# Mutating a minibinder against a Rhodobacterales NUDIX hydrolase

The target was a NUDIX hydrolase from Rhodobacterales, or possibly one domain of it.

Target sequence: MQKRLPKTASCAEAEPKRQRQVAAVCYRNTRAGKKVLLVTSRDTGRWIVPKGWPIDGLDDPDAALQEAWEEAGVKSADVQTDPVGHFDYDKRLADGDVTPVQAQVYMAEVEGLADTYPEDHQRDREWFSQEEAAARVDEPELKAILRKL

The binding site combined a helix with neighboring loops and the edge of a strand. Facing it were two helices of an 86-residue minibinder.

Starting binder sequence: MSEEELTPWKLFLALGEELAKAVKDLSPEGYQILKKIYREYGRDLLKEFKKIKSPREKRIFAKIGVEGFRKLMEALAEEEKEKAAQ

All structures and effects on binding were computed, and none was measured. Each variant was made from the best design so far and compared with it.

## F12E, K24T and R39K

The binder's Phe12 packed against target Ile55, Leu58 and Gln66, and its Lys24 hydrogen-bonded to the backbone of target His121. Its Arg39 lay against target Ile55 and formed salt bridges with Glu67 and Glu70.

With these mutations, predicted binding was greatly diminished. No reliable pose emerged. Placing a charge against nonpolar Ile55 and Leu58 may have been costly, although any of the mutations could have contributed.

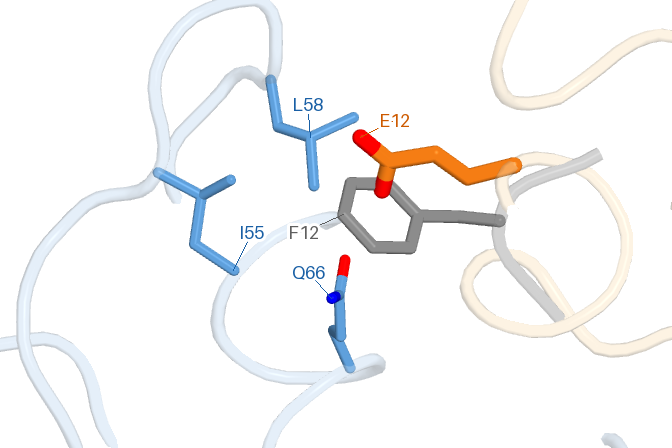
F12E beside target Ile55, Leu58 and Gln66, with the old side chain gray, the new one orange and target residues blue. Throughout, dashed lines are the polar contacts of just the one model drawn; the discussion ignores those that don't recur across predictions.

## K24E and Y38R

Binder Lys24 hydrogen-bonded to target His121, and binder Tyr38 to target Gln66.

All told, this variant was predicted to bind much more weakly. It could not be placed with confidence, so the charge reversal and the loss of the ring could not be told apart.

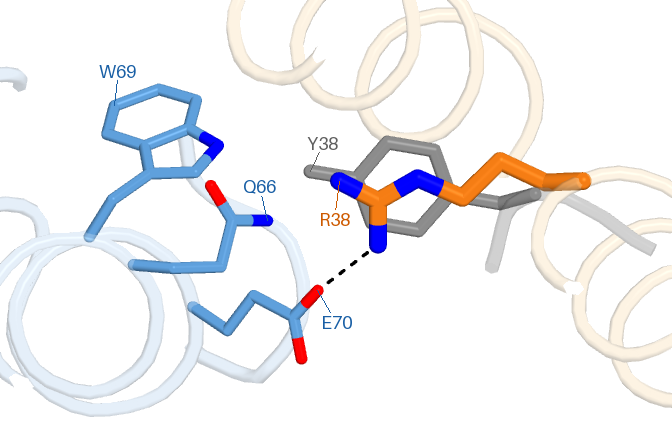
Y38R with target Gln66, Trp69 and Glu70.

## L13F

Binder Leu13, in the first helix, rested on target Trp69 and Lys75.

The L13F variant's modelled grip was tighter than before. Phe13 kept both partners, although binder Glu17 lost its salt bridge to Lys75. A flat ring probably packed better against the indole of Trp69 and the hydrocarbon stem of Lys75. L13F was carried forward.

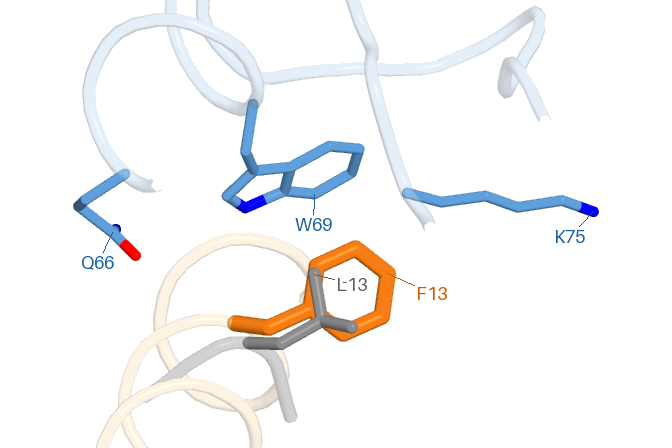
L13F with target Gln66, Trp69 and Lys75.

## F13W and E17T

Binder Phe13 and Glu17 both lay against target Trp69, with Phe13 also reaching Lys75.

Computed binding fell sharply. Trp13 retained both partners, but Thr17 only grazed Trp69. Binder Trp9 also lost target Gln66, and binder Leu46 lost target Leu58, suggesting that the larger ring or the shorter neighbor had shifted the fit.

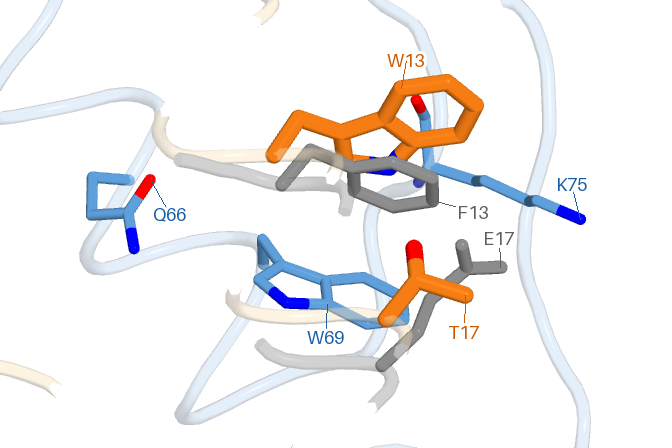
F13W and E17T with target Gln66, Trp69 and Lys75.

## P8T, E17K and Y38M

Binder Pro8 brushed target Gly57 and Leu58, while binder Glu17 packed on target Trp69. Binder Tyr38 hydrogen-bonded to target Gln66 and Glu70.

Overall, the variant was expected to bind far more weakly. It had no trustworthy pose. Lys17 might have repelled target Lys75, but that effect was not isolated.

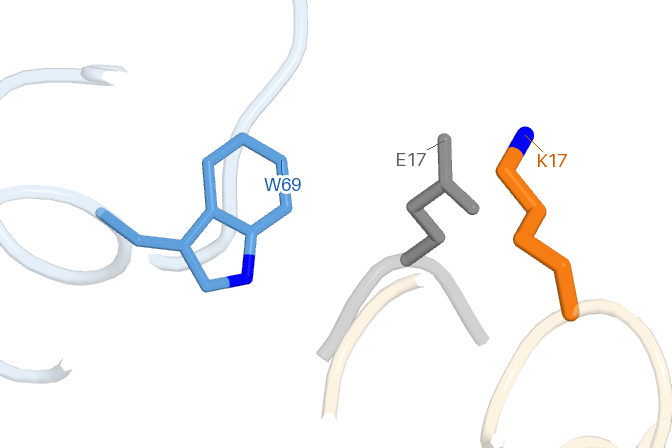
E17K beside target Trp69, with the variant laid onto the earlier design's pose.

## L19I and R43F

Binder Leu19 packed against target Pro118, and binder Arg43 against target Asp56.

The predicted grip was much looser than before, and the binder's position became uncertain. Isoleucine suits helices less well than leucine, and phenylalanine cannot complement an acidic residue, so either could have hurt.

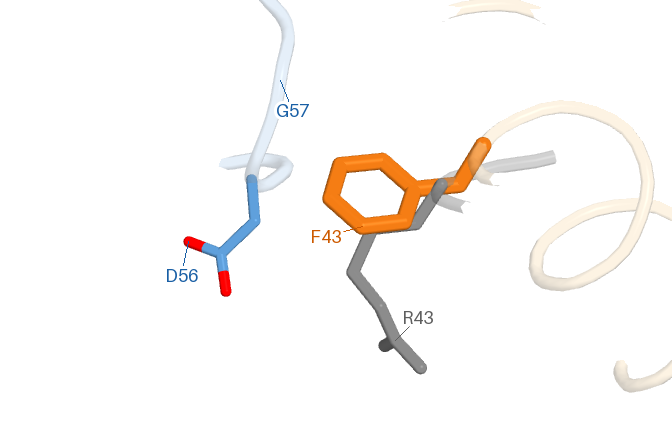
R43F with target Asp56 and Gly57.

## Y31Q

Binder Tyr31, in the second helix, covered target Pro118, Glu119 and Gln122 and hydrogen-bonded to Glu119.

This mutation greatly diminished predicted binding. Gln31 made only a hydrogen bond to Gln122, and binder Arg43 lost target Asp56. Tyrosine had offered both a broad packing surface and a polar tip, and glutamine apparently could not replace that combination.

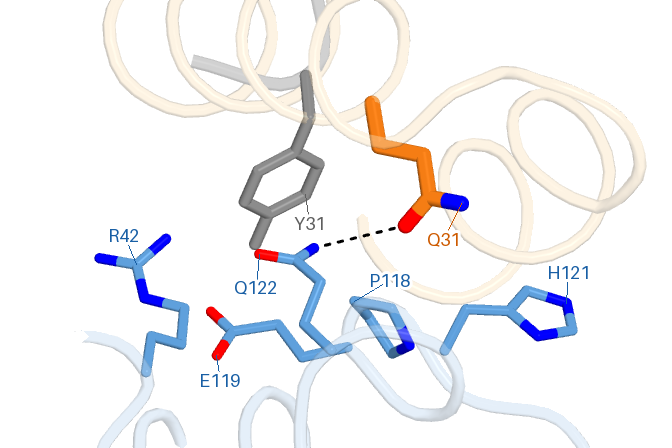
Y31Q with target Pro118, Glu119 and Gln122.

## A20L

Binder Ala20 sat against target Tyr117 and Pro118.

All told, the A20L variant was computed to bind much more weakly. Leu20 additionally reached target Trp69 and Thr116, but binder Glu17 lost Trp69, and binder Tyr31 lost its packing and hydrogen bond with target Glu119. The extra bulk probably wedged the surfaces apart: new contacts at one position can cost better ones elsewhere.

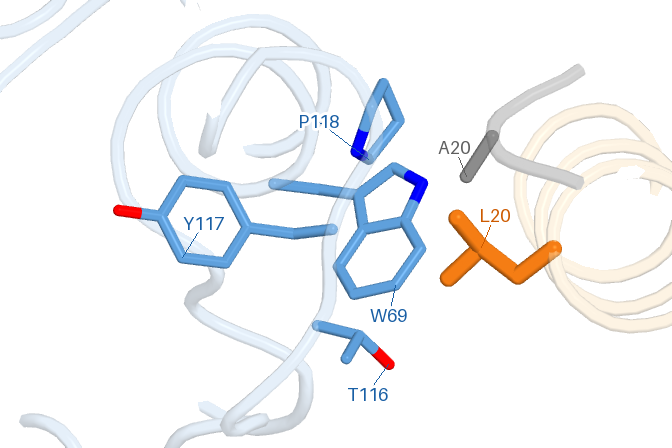
A20L with target Trp69, Thr116, Tyr117 and Pro118.

## F12L, F13L and Q32M

Binder Phe12 packed on target Ile55 and Gln66, and binder Phe13 on target Trp69 and Lys75. Binder Gln32 skimmed target Arg42.

This variant's modelled grip was looser than before. Leu12 traded Ile55 for Leu58, Leu13 kept the same partners, and Met32 stayed marginal. Since L13F alone had helped, reversing it plausibly explained some of the decline.

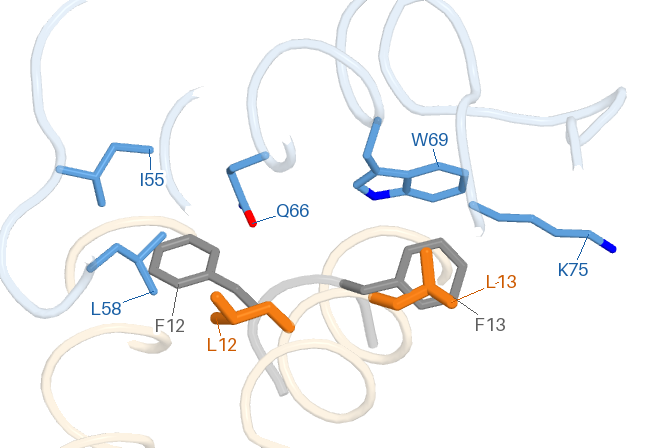
F12L and F13L with target Ile55, Leu58, Gln66, Trp69 and Lys75.

## P28R and Q32D

Binder Pro28 had no lasting contact with the target, and binder Gln32 only just reached target Arg42.

With this pair, predicted binding was greatly enhanced. Arg28 formed a salt bridge with target Asp43 and packed on target Arg42 despite their like charges, while Asp32 formed a salt bridge with Arg42. The pair seemed to complement both charges on this loop, though their separate shares were unknown. Both were carried forward.

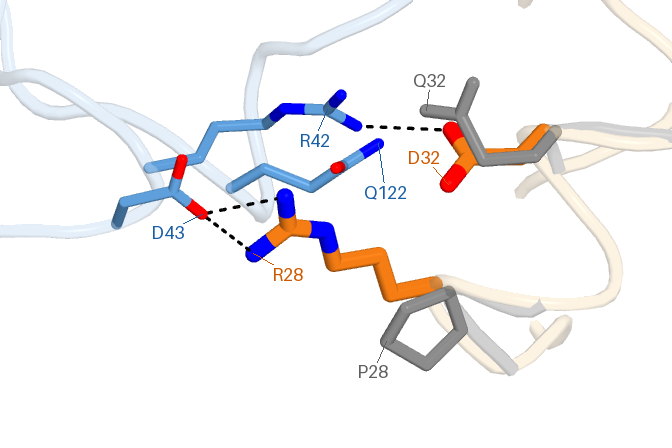
P28R and Q32D with target Arg42, Asp43 and Gln122.

## F13P and R39K

Binder Phe13 lay on target Trp69 and Lys75. Binder Arg39 touched target Ile55 and paired with Glu67 and Glu70.

Taken together, these mutations were predicted to weaken binding severely. No dependable pose remained. Proline removed the aromatic ring and probably disrupted the helix, obscuring any effect of Lys39.

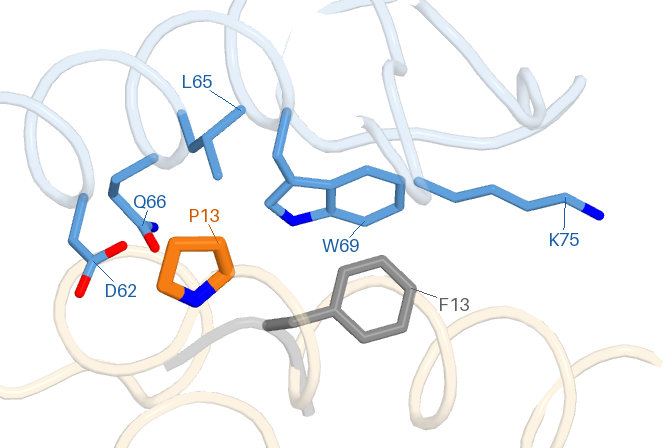
F13P with target Gln66, Trp69 and Lys75.

## W9R, A20M and R28Y

Binder Trp9 packed on target Asp62, Leu65, Gln66 and Lys75, and binder Ala20 on target Tyr117 and Pro118. Binder Arg28 engaged target Arg42 and Asp43.

The computed grip was far looser than before. Arg9 kept only Asp62 and Leu65, and Tyr28 gave up the salt bridge to rest on target Gln122. Met20 spread to target Trp69 and Thr116, while binder Glu17 and Leu19 lost their packing. This resembled A20L and suggested crowding, though each mutation may have contributed.

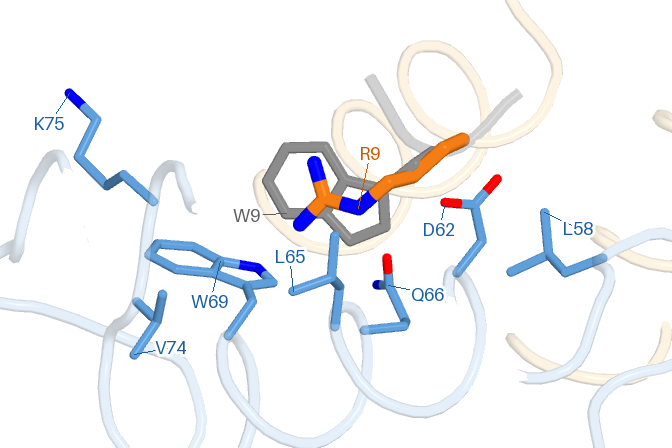
W9R with target Asp62, Leu65, Gln66 and Lys75.

## F12E and R28K

Binder Phe12 covered target Ile55, Leu58 and Gln66, while binder Arg28 packed on target Arg42 and paired with Asp43.

Predicted binding was sharply diminished, with no convincing pose. Lys28 preserved the positive charge, making glutamate on a largely nonpolar patch the likelier cause.

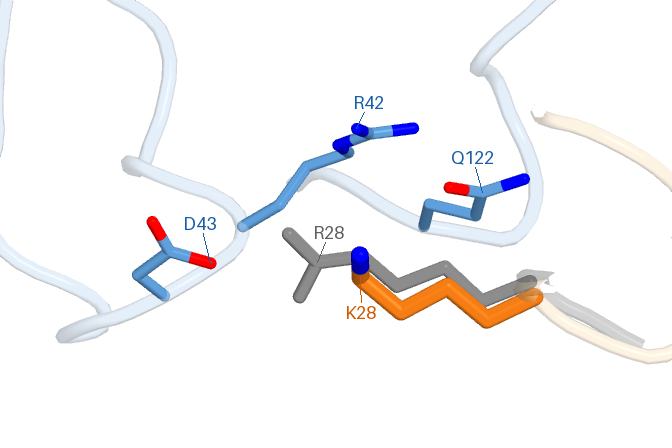
R28K with target Arg42, Asp43 and Gln122.

## G16A, Y31K and Y38F

Binder Gly16 lay just within reach of target Trp69 and Pro118. Binder Tyr31 covered target Pro118, Glu119 and Gln122, and binder Tyr38 hydrogen-bonded to target Gln66 and Glu70.

All told, this variant was expected to bind much more weakly. Its placement was unresolved. Given the Y31Q result, losing the Tyr31 ring could have been enough.

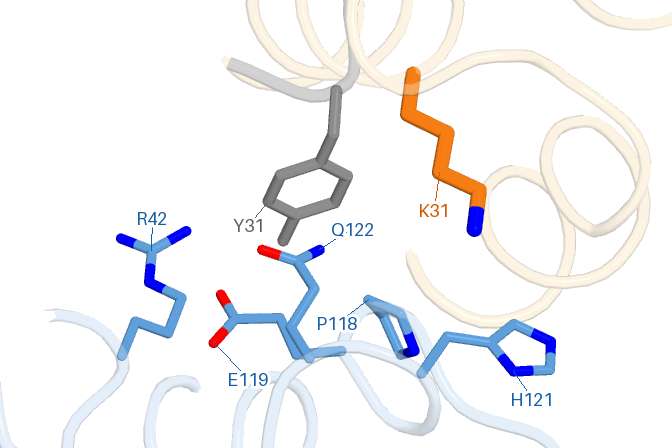
Y31K with target Pro118, Glu119 and Gln122.

## G16T, L19N and R39A

Binder Gly16 grazed target Trp69 and Pro118, and binder Leu19 packed on Pro118. Binder Arg39 met target Ile55, Glu67 and Glu70.

The modelled grip was much looser than before, and no pose was credible. Alanine could not maintain the salt bridges, asparagine made a nonpolar contact polar, and threonine added bulk; any might have mattered.

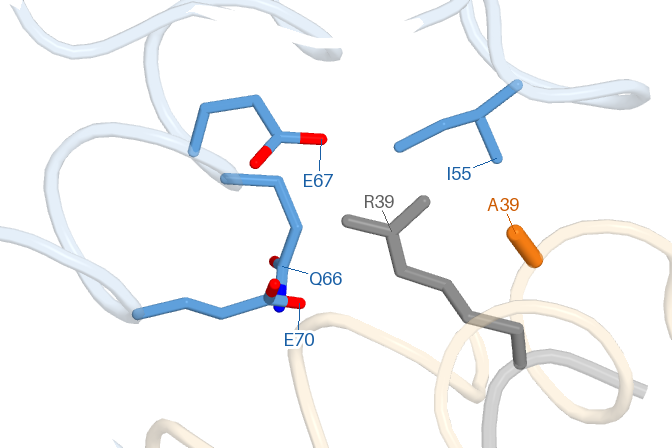
R39A with target Ile55, Glu67 and Glu70.

## F12I, F13N and G16Y

Binder Phe12 packed on target Ile55, Leu58 and Gln66, and binder Phe13 on target Trp69 and Lys75. Binder Gly16 brushed target Trp69 and Pro118.

Computed binding dropped steeply, leaving no reliable pose. Removing both rings while placing a large one where glycine had been probably spoiled the first helix's fit.

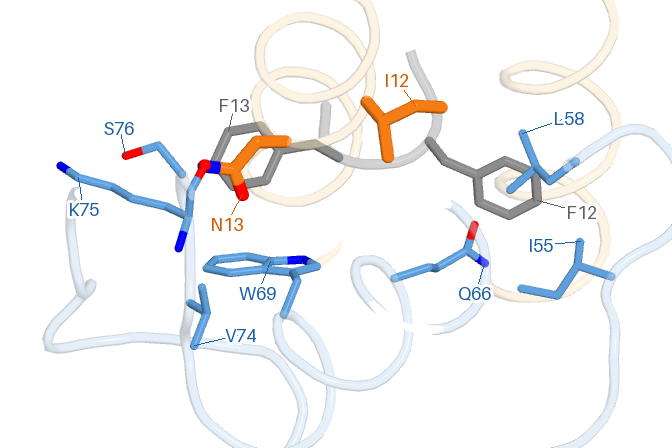
F12I and F13N with target Ile55, Leu58, Gln66, Trp69 and Lys75.

## W9F, F12Y and Y38F

Binder Trp9 touched target Asp62, Leu65, Gln66 and Lys75, and binder Phe12 touched target Ile55, Leu58 and Gln66. Binder Tyr38 packed on target Glu70 and hydrogen-bonded to it and Gln66.

Overall, this variant was predicted to bind more strongly. Phe9 exchanged Lys75 for Leu58, Tyr12 kept its partners, and Phe38 retained only faint contact. Binder Val23 gained target Pro118, while binder Glu17 lost target Trp69. The rings may have settled into a better fit, but the contacts did not clearly explain the gain. Tyr38's hydrogen bonds were evidently dispensable here. All three mutations were carried forward.

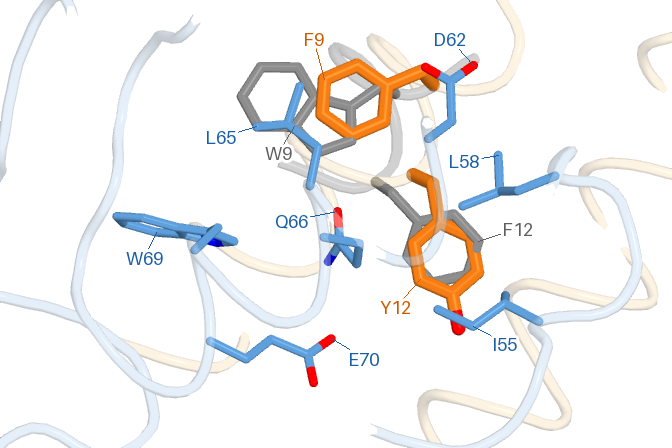
W9F and F12Y with target Ile55, Leu58, Asp62, Leu65 and Gln66.

## Y12M, F13L and G42V

Binder Tyr12 lay on target Ile55, Leu58 and Gln66, and binder Phe13 on target Trp69 and Lys75. Binder Gly42 made no steady target contact.

The predicted grip was far looser than before. Met12 lost Ile55, Leu13 kept its partners, and Val42 made no lasting contact. Binder Glu17 regained Trp69, but binder Phe9 and Val23 lost target Asp62 and Pro118, respectively. Flexible side chains again seemed poor substitutes for the rings, although Val42 may also have disturbed its helix.

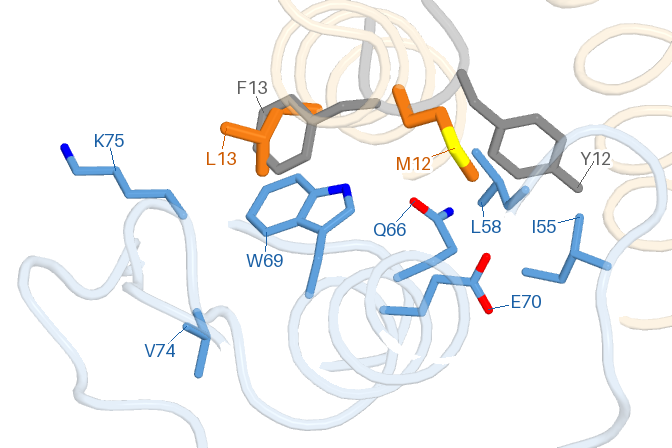
Y12M and F13L with target Ile55, Leu58, Gln66, Trp69 and Lys75.

## The resulting design

The best design overall carried W9F, F12Y, L13F, P28R, Q32D and Y38F. It had a confidently modelled interface and was predicted to bind far better than the starting design.

Final binder sequence: MSEEELTPFKLYFALGEELAKAVKDLSREGYDILKKIFREYGRDLLKEFKKIKSPREKRIFAKIGVEGFRKLMEALAEEEKEKAAQ

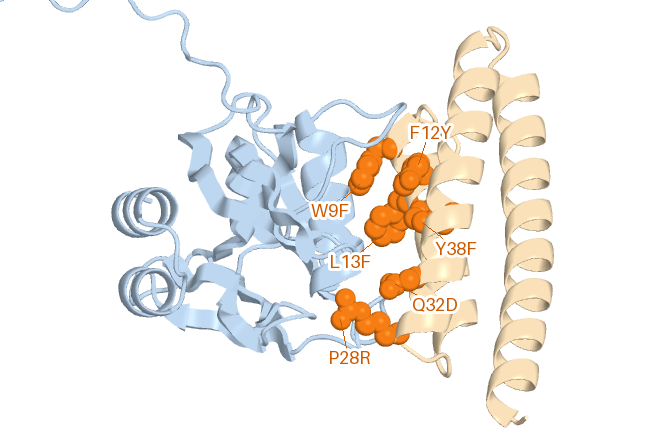
The final complex, with the target pale blue, the binder pale orange and side chains that differ from the start as orange spheres.

## What this target wants from a binder

The predictions favored aromatic side chains along the binder's first helix: Phe9 and Tyr12 over the target surface spanning Ile55, Leu58, Leu65 and Gln66, and Phe13 on target Trp69 and Lys75. Around target Pro118, they favored a small Ala20, flanked by nonpolar Leu19 and Val23, with binder Tyr31 both packing and hydrogen-bonding to target Glu119.

On the second helix, they favored complementary charges, with binder Arg28 and Asp32 facing target Asp43 and Arg42. Binder Lys35 paired with target Glu70 and Glu119, and binder Arg39 with target Glu67 and Glu70. Binder Arg43, Leu46 and Lys50 lined the target loop from Asp56 to Leu58. None of these supporting positions was tested alone.

The clearest changes to avoid were added bulk at binder position 20 and loss of the tyrosine at 31. Variants that removed the rings at 9, 12 or 13, or enlarged Gly16, were also predicted to bind more weakly, though always alongside other mutations.